Student: The target is the thiol-disulfide isomerase/thioredoxin from Paucimonas lemoignei.

Target sequence: MPPRSSRSRFTMLAMILAVTAALSQPLLAKEVSLQRWPSDATAPPLQLTDMDGKEWKLHALRGKVVVLNFWASWCGPCIDELPVFNELAANESYKGKLIILGVNFKESAGVIQRFSGEHQFHYPILMDKSGEYFKKWTNGVLPTTVVIDQQGRPRWRIMGELDRANSGLKPAIDRLLAEPPTSTSRRGAPEAK

Starting nanobody: QVQLQESGGGLVQAGGSLRLSCAAAGRTSSLRNMGWFRQAPGKEREFVGTMDLGGGSTYYADSVKGRFIISRDNAKNTVYLQMNSLKPEDTAVYYCAASSRIGILASLFKYWGQGTQVTVSS

Modelled complex:
């Protein structure tokens, strides 16, 4: 008659599961998610050179959804979210439709090059050496991600580290890709009546 | 709620060194960023340097890079600013600041210490 030992093992298993669940901490409850780009704000310019010497101009990217990720090598949360952008850049369903650009805050080419030797980037890295684009596109927060529609208009911004479960990044990209590449006056004119 | 307390300021001759301390008390578990700003009389508050508390990586303003070193003591919730090769231009009130997010703009930092005076004489 030792039936209590089986109940103790079941209770200990339940307590172990509860402890591991408690240690997971629901940090997600207060994560900043997608915020609309201010509708009355003019889109800042973007014209920067990447690590290979190629110049990138935002207005030349119309017809594609563009994602800007502002980062620095000393920013732990920036590094932690890097796999999200590599996965998007490698996604074949986005080929020719989506452009991911990492905008580096105020680091030298040498620093970025050494960092790239330890952390793979599957997308271009633009050098914001003066930090002027960081000031114009962000509120001083690293990381910051901006999602830009096919007409070159910023639509969404995520300030702070992405939360894969609650960021809304991929749904926002997909929604913008489903919109027409250019606005059409024909649709607006008949429906206004 | 976080309270920050600086110490270690004072008068030093050019070329000398000082070490400032910033002790954090209260609900410090949400802090991700602790750093230093300074303000000389008649000038705007200037970023000096910061530490990402997650991994200990640091970032410095160009004016102090190579001369100032930020470090920490996790057991005491304290961040330090080691100031070497001091110049008269470094004379200012030095402020410790903290934030739950990474960044360098003063507007990002929610918590501030009272400031400590550093005077570098020629």
């Amino acid at each position: 008659m030792p039936p209590r030992s089986s109940r103790s093992r079941f209770t200990m298993l339940a307590m172990i599961l509860a402890v591991t669940a408690a240690l997971s901490q629901p940090l997600l409850a207060k994560e900043v998610s997608l915020q609309r780009w201010p509708s009355d704000a003019t889109a800042p310019p973007l014209q920067l050179t990447d690590m290979d010497g190629k110049e990138w101009k935002l207005h030349a990217l119309r017809g594609k959804v563009v994602v800007l990720n502002f980062w620095a090598s000393w920013c732990g949360p920036c590094i932690d979210e890097l796999p999200v952008f590599n996965e998007l850049a490698a996604n074949e369903s986005y080929k020719g439709k989506l452009i991911i650009l990492g905008v580096n805050f105020k680091e030298s080419a040498g620093v970025i090059q050494r960092f790239s030797g330890e952390h793979q980037f599957h997308y271009p890295i633009l050098m914001d050496k003066s930090g002027e684009y960081f000031k114009k596109w962000t509120n001083g927060v690293l990381p910051t991600t901006v999602v830009i529609d096919q007409q070159g208009r910023p639509r969404w911004r995520i300030m702070g580290e992405l939360d894969r479960a609650n960021s809304g990044l991929k749904p926002a990209i997909d929604r913008l890709l489903a919109e027409p590449p250019t606005s059409t006056s024909r649709r607006g004119a008949p429906e206004a009546k | 709620q976080v309270q920050l307390q600086e110490s270690g300021g004072g008068l030093v001759q050019a070329g000398g060194s000082l070490r400032l301390s910033c002790a954090a008390a209260g609900r410090t578990s949400s802090l991700r960023n602790m750093g230093w700003f300074r303000q000389a009389p008649g000038k705007e508050r200037e970023f000096v340097g910061t530490m990402d508390l997650g991994g200990g990586s640091t970032y410095y303003a160009d004016s102090v890079k190579g001369r100032f070193i930020i470090s920490r003591d996790n057991a005491k919730n304290t961040v330090y600013l080691q100031m070497n090769s001091l110049k008269p231009e470094d004379t200012a009130v030095y402020y410790c600041a903290a934030s739950s997010r990474i960044g360098i703009l003063a507007s990002l930092f929610k918590y501030w210490g009272q400031g400590t005076q550093v005077t570098v004489s020629s």

Tutor: All structures and outcomes here are computed, so designs are judged by their predicted interfaces, with no affinity measured.

Student: Numbering sequentially along each chain, what does Thr58→Tyr do in the nanobody's CDR2? The threonine only grazes the target's Trp74.

Tutor: It ranks far below the starting design, our reference, and no reliable pose emerges. So faint a contact doesn't explain that, though the large ring might disturb the loop.

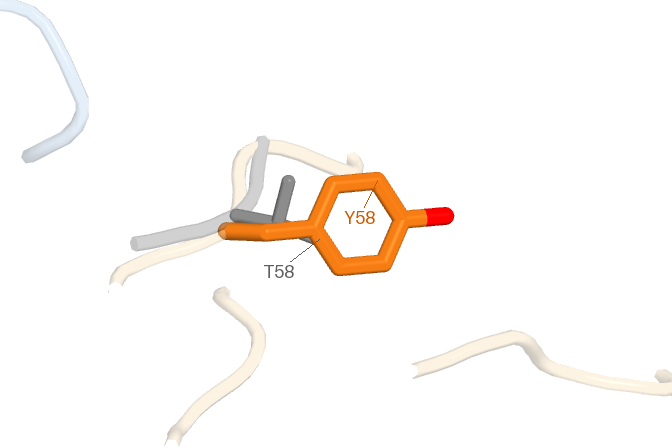
Thr58→Tyr, with the old side chain gray and the new one orange; target residues, blue in these close-ups, are too distant to appear here. Dashes in these pictures mark polar contacts in a single prediction; some don't hold up in repeat predictions, and the text doesn't count them.

Student: Next door, Ser57 rests against the target's Trp74. What about Ser57→Trp?

Tutor: The calculation strongly disfavors it and cannot place the nanobody with confidence. An indole probably needs more room than this spot offers.

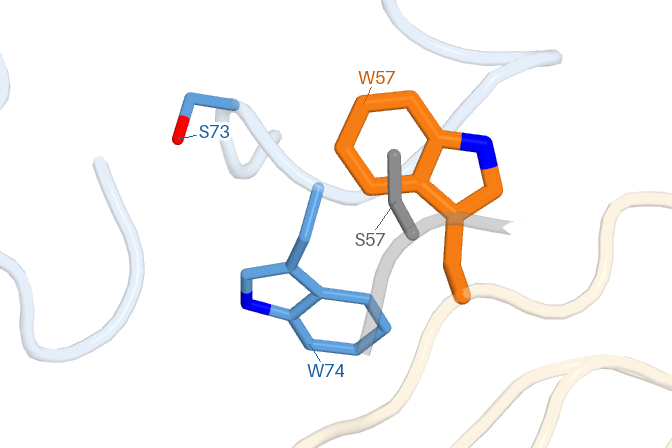
Ser57→Trp beside the target's Ser73 and Trp74.

Student: In CDR3, Ile102 contacts the target's Trp74, Cys75, Pro77 and Leu142, and its backbone hydrogen-bonds to that of Leu142. How does Ile102→Tyr fare?

Tutor: It ranks much lower, without a dependable binding mode. Those residues seem to form a snug hydrophobic site that tyrosine overfills.

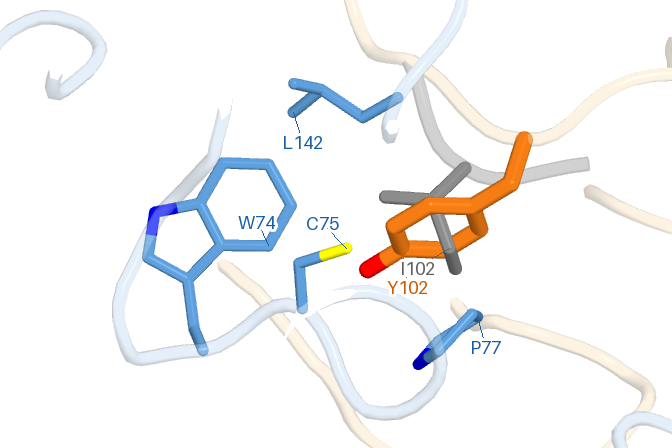
Ile102→Tyr among the target's Trp74, Cys75, Pro77 and Leu142.

Student: And Ile102→Glu, among the same neighbors?

Tutor: That is predicted to be very damaging, and the docking is again uncertain. Burying a carboxylate there likely costs it its water without supplying a countercharge.

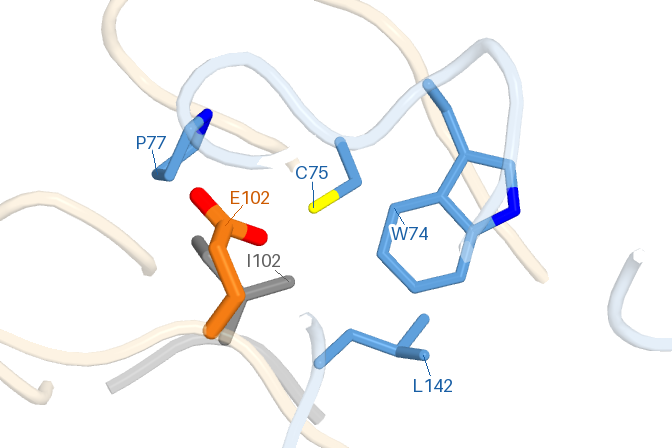
Ile102→Glu with the target's Trp74, Cys75, Pro77 and Leu142.

Student: Asp52 in CDR2 hydrogen-bonds to the backbone of the target's Gly76. What happens with Asp52→Gly?

Tutor: The modelled interface deteriorates sharply, leaving no trustworthy pose. Glycine has no side chain to accept that bond, which may be an anchor.

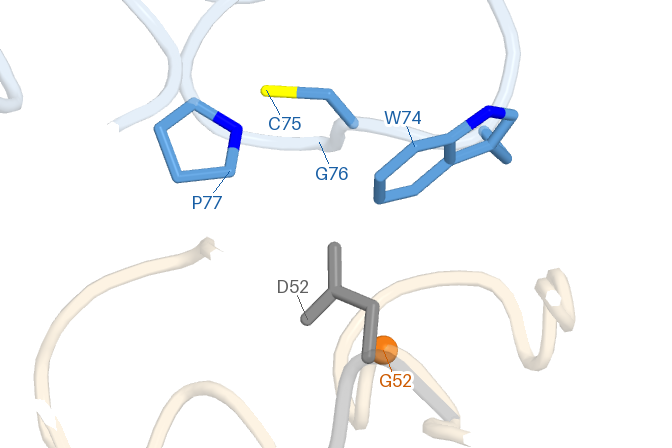
Asp52→Gly near the target's Trp74, Cys75, Gly76 and Pro77.

Student: Leu108 in CDR3 just brushes the target's Gly140 and Val141. What about Leu108→Val?

Tutor: This design ranks higher and becomes the reference. Val108 sits properly against both residues, so a shorter, branched side chain may fit this target loop more neatly.

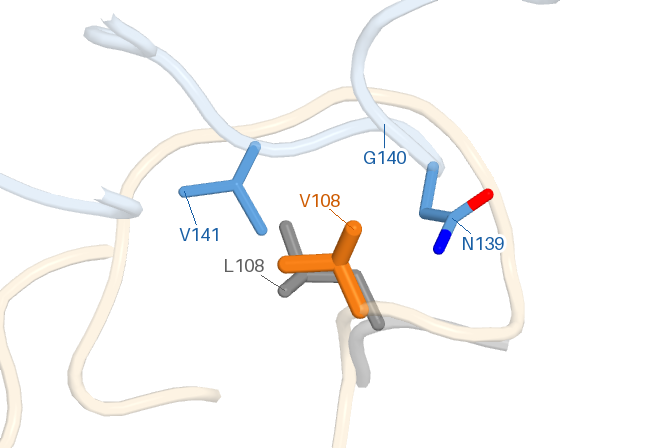
Leu108→Val beside the target's Asn139, Gly140 and Val141.

Student: Keeping Val108, what does Ile102→Val do at the site around the target's Trp74 and Leu142?

Tutor: The modelled interface improves, so this change is carried forward too. Valine keeps isoleucine's packing partners and the backbone bond, while the nanobody's Arg32 gains a salt bridge to the target's Glu161. Unlike tyrosine or glutamate, it is compact and nonpolar, and shedding one carbon may let the nanobody settle better.

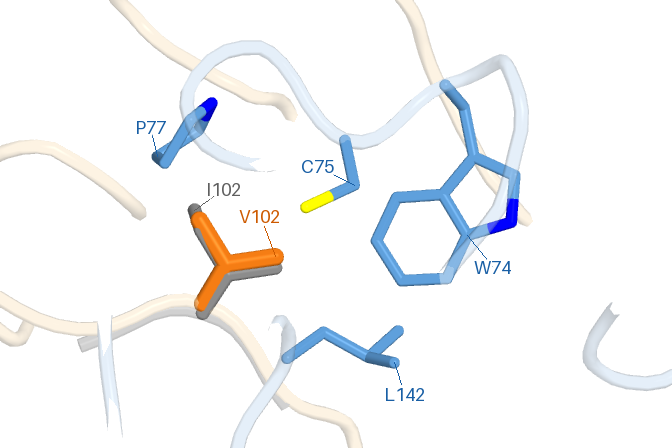
Ile102→Val against the target's Trp74, Cys75, Pro77 and Leu142.

Student: Its CDR3 neighbor Gly103 has only a glancing contact with the target's Gly140. How about Gly103→Pro?

Tutor: It falls far below the reference, with no convincing placement. Proline restricts the backbone and adds bulk, either of which could dislodge Val102.

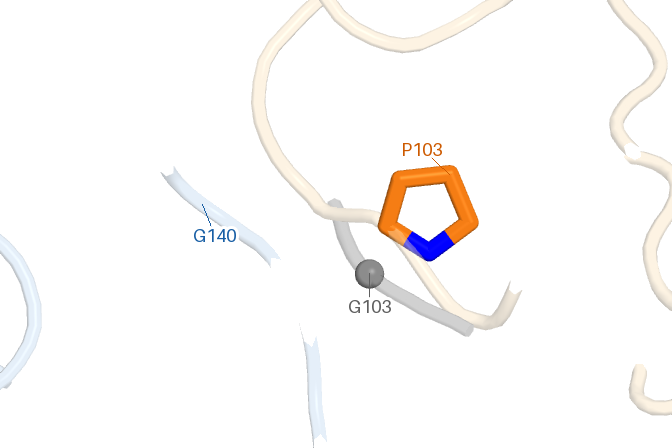
Gly103→Pro next to the target's Gly140.

Student: Asn33 in CDR1 makes no lasting contact with the target. What does Asn33→Ser do?

Tutor: The calculation favors it, and Ser33 joins Val102 and Val108 in the reference. Serine has no consistent target partner either, so contacts don't account for the gain. It might influence how the loops sit.

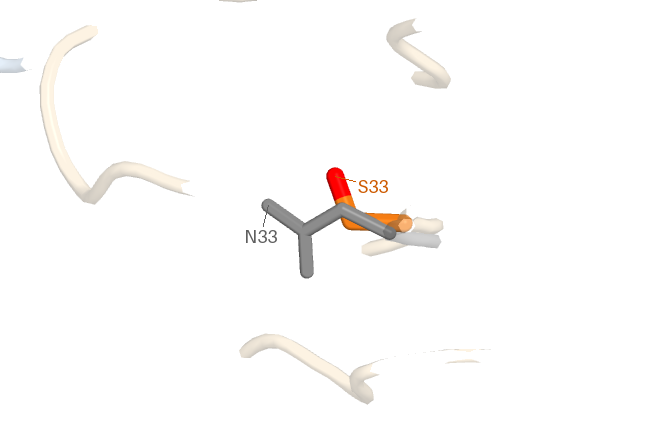
Asn33→Ser, with no target residue near enough to draw.

Student: Arg32 in CDR1 now lies against the target's Pro77 and forms salt bridges with Asp80 and Glu161. What about Arg32→Asn?

Tutor: That ranks lower. Asn32 keeps no stable hold on the target, presumably lacking both the reach and the positive charge for this acidic patch.

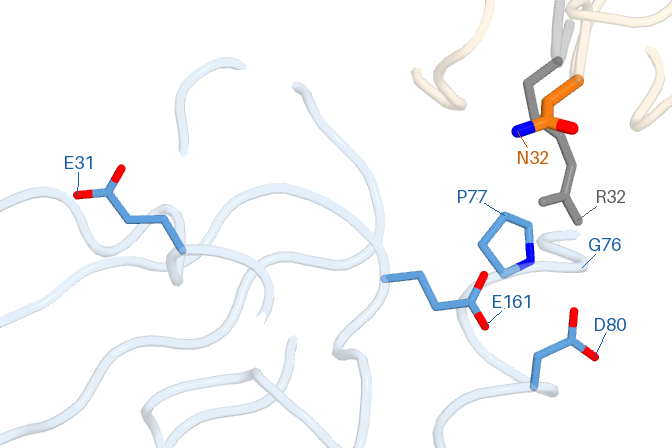
Arg32→Asn with the target's Glu31, Gly76, Pro77, Asp80 and Glu161.

Student: Back at Asp52, with its bond to the target's Gly76, how does Asp52→Thr fare?

Tutor: It is heavily disfavored. The pose shifts, and Thr52 merely skims the target's Trp74. The nanobody's Ile104 picks up the target's Phe134, but Arg32 loses Pro77. Together with glycine, this suggests that aspartate's hydrogen bond sets the orientation.

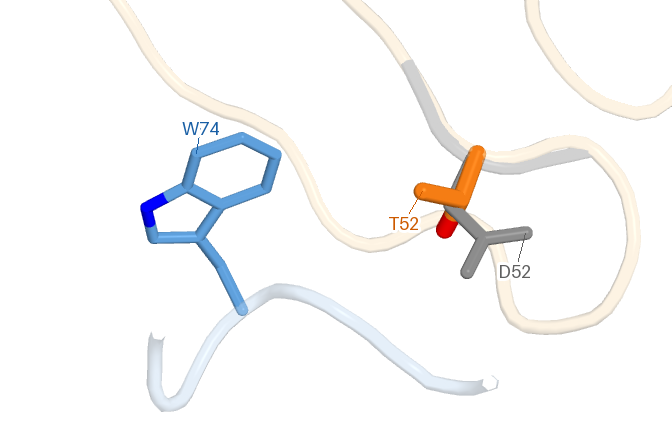
Asp52→Thr near the target's Trp74, with the old binder laid onto the new pose.

Student: Thr50 in CDR2 leans on the target's Trp74. What happens with Thr50→Arg?

Tutor: The design ranks far lower, and its docking is unreliable. A long, charged side chain probably crowds the space that the tryptophan occupies.

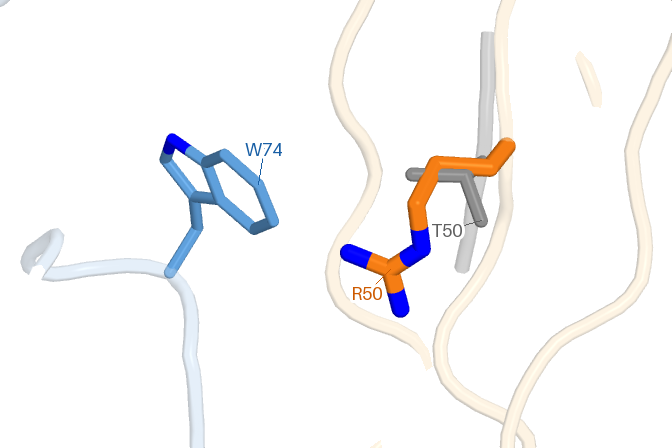
Thr50→Arg beside the target's Trp74.

Student: And Gly103→Leu, where the glycine hardly meets the target's Gly140?

Tutor: It is predicted to be severely damaging, with no credible pose. Since proline does badly too, this position appears to need glycine's small size or backbone freedom.

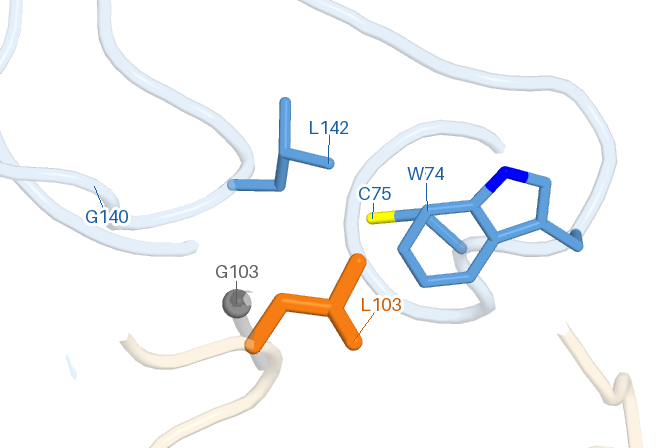
Gly103→Leu laid onto the earlier design's pose, with the target's Trp74, Cys75, Gly140 and Leu142.

Student: What about Arg32→Pro, at the position contacting the target's Pro77, Asp80 and Glu161?

Tutor: The modelled interface deteriorates greatly. Like asparagine, proline makes no persistent target contact and gives up the salt bridges. Its rigid ring may also distort CDR1, which could explain the larger drop.

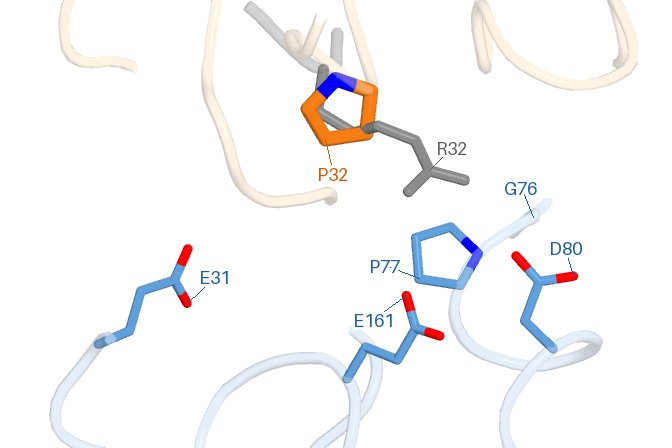
Arg32→Pro with the target's Glu31, Gly76, Pro77, Asp80 and Glu161.

Student: Tyr59 in CDR2 lies against the target's Trp74 and Phe105. How does Tyr59→Ile do?

Tutor: It ranks much lower. Ile59 retains Trp74 but misses Phe105, and the nanobody's Thr50 loses its Trp74 contact. A broad, flat ring seems to span these aromatics in a way isoleucine cannot.

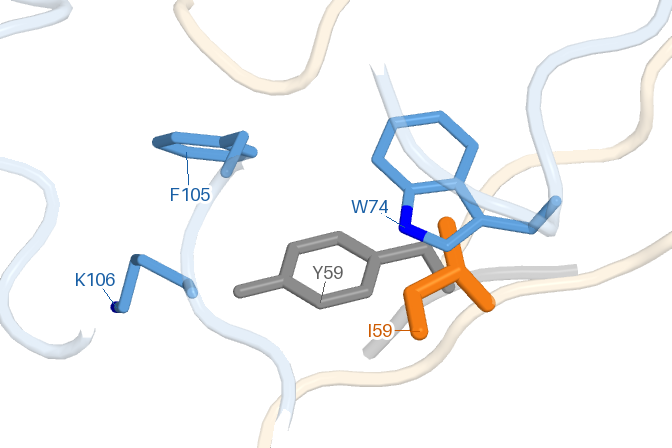
Tyr59→Ile near the target's Trp74, Phe105 and Lys106.

Student: Which design is best overall?

Tutor: Asn33→Ser/Ile102→Val/Leu108→Val, which ranks far above the start and has a confidently predicted interface.

Final sequence: QVQLQESGGGLVQAGGSLRLSCAAAGRTSSLRSMGWFRQAPGKEREFVGTMDLGGGSTYYADSVKGRFIISRDNAKNTVYLQMNSLKPEDTAVYYCAASSRVGILASVFKYWGQGTQVTVSS

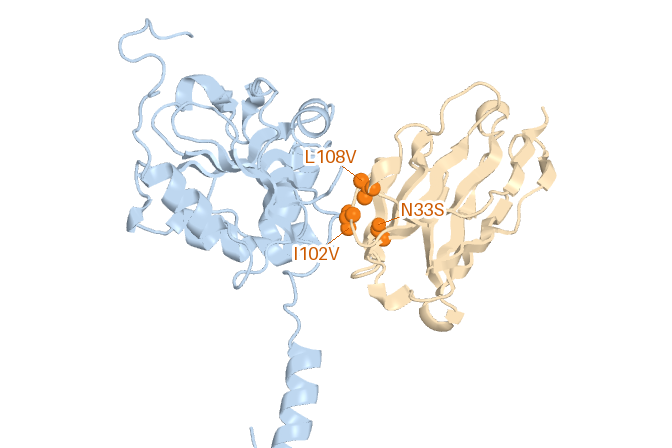
The final complex, with the target pale blue, the binder pale orange and the changed side chains as orange spheres.

Student: So what does this target want from a binder?

Tutor: The predictions favor a close fit around its Trp74. On the nanobody, that means small side chains at Thr50 and Ser57, an aromatic ring at Tyr59, and compact, nonpolar Val102, whose backbone pairs with the target's Leu142. Val108 suits the target's Gly140 and Val141. Polar anchoring is favored too, with Asp52 bonding to the target's Gly76 and Arg32 reaching its Asp80 and Glu161.

In the final model, the nanobody's Ile104 also contacts Trp74 and Phe105, Leu105 meets Gly140, Arg101 hydrogen-bonds to the backbones of Glu31 and Met159, and Asp62 pairs with Lys106, though none of these nanobody positions is varied here.

The calculation prefers Ser33, Thr58 and Gly103 despite their minimal contact. It disfavors bulky replacements at binder positions 50, 57, 58 and 103, proline at 32 or 103, a large ring or negative charge at 102, and giving up Arg32, Asp52 or Tyr59.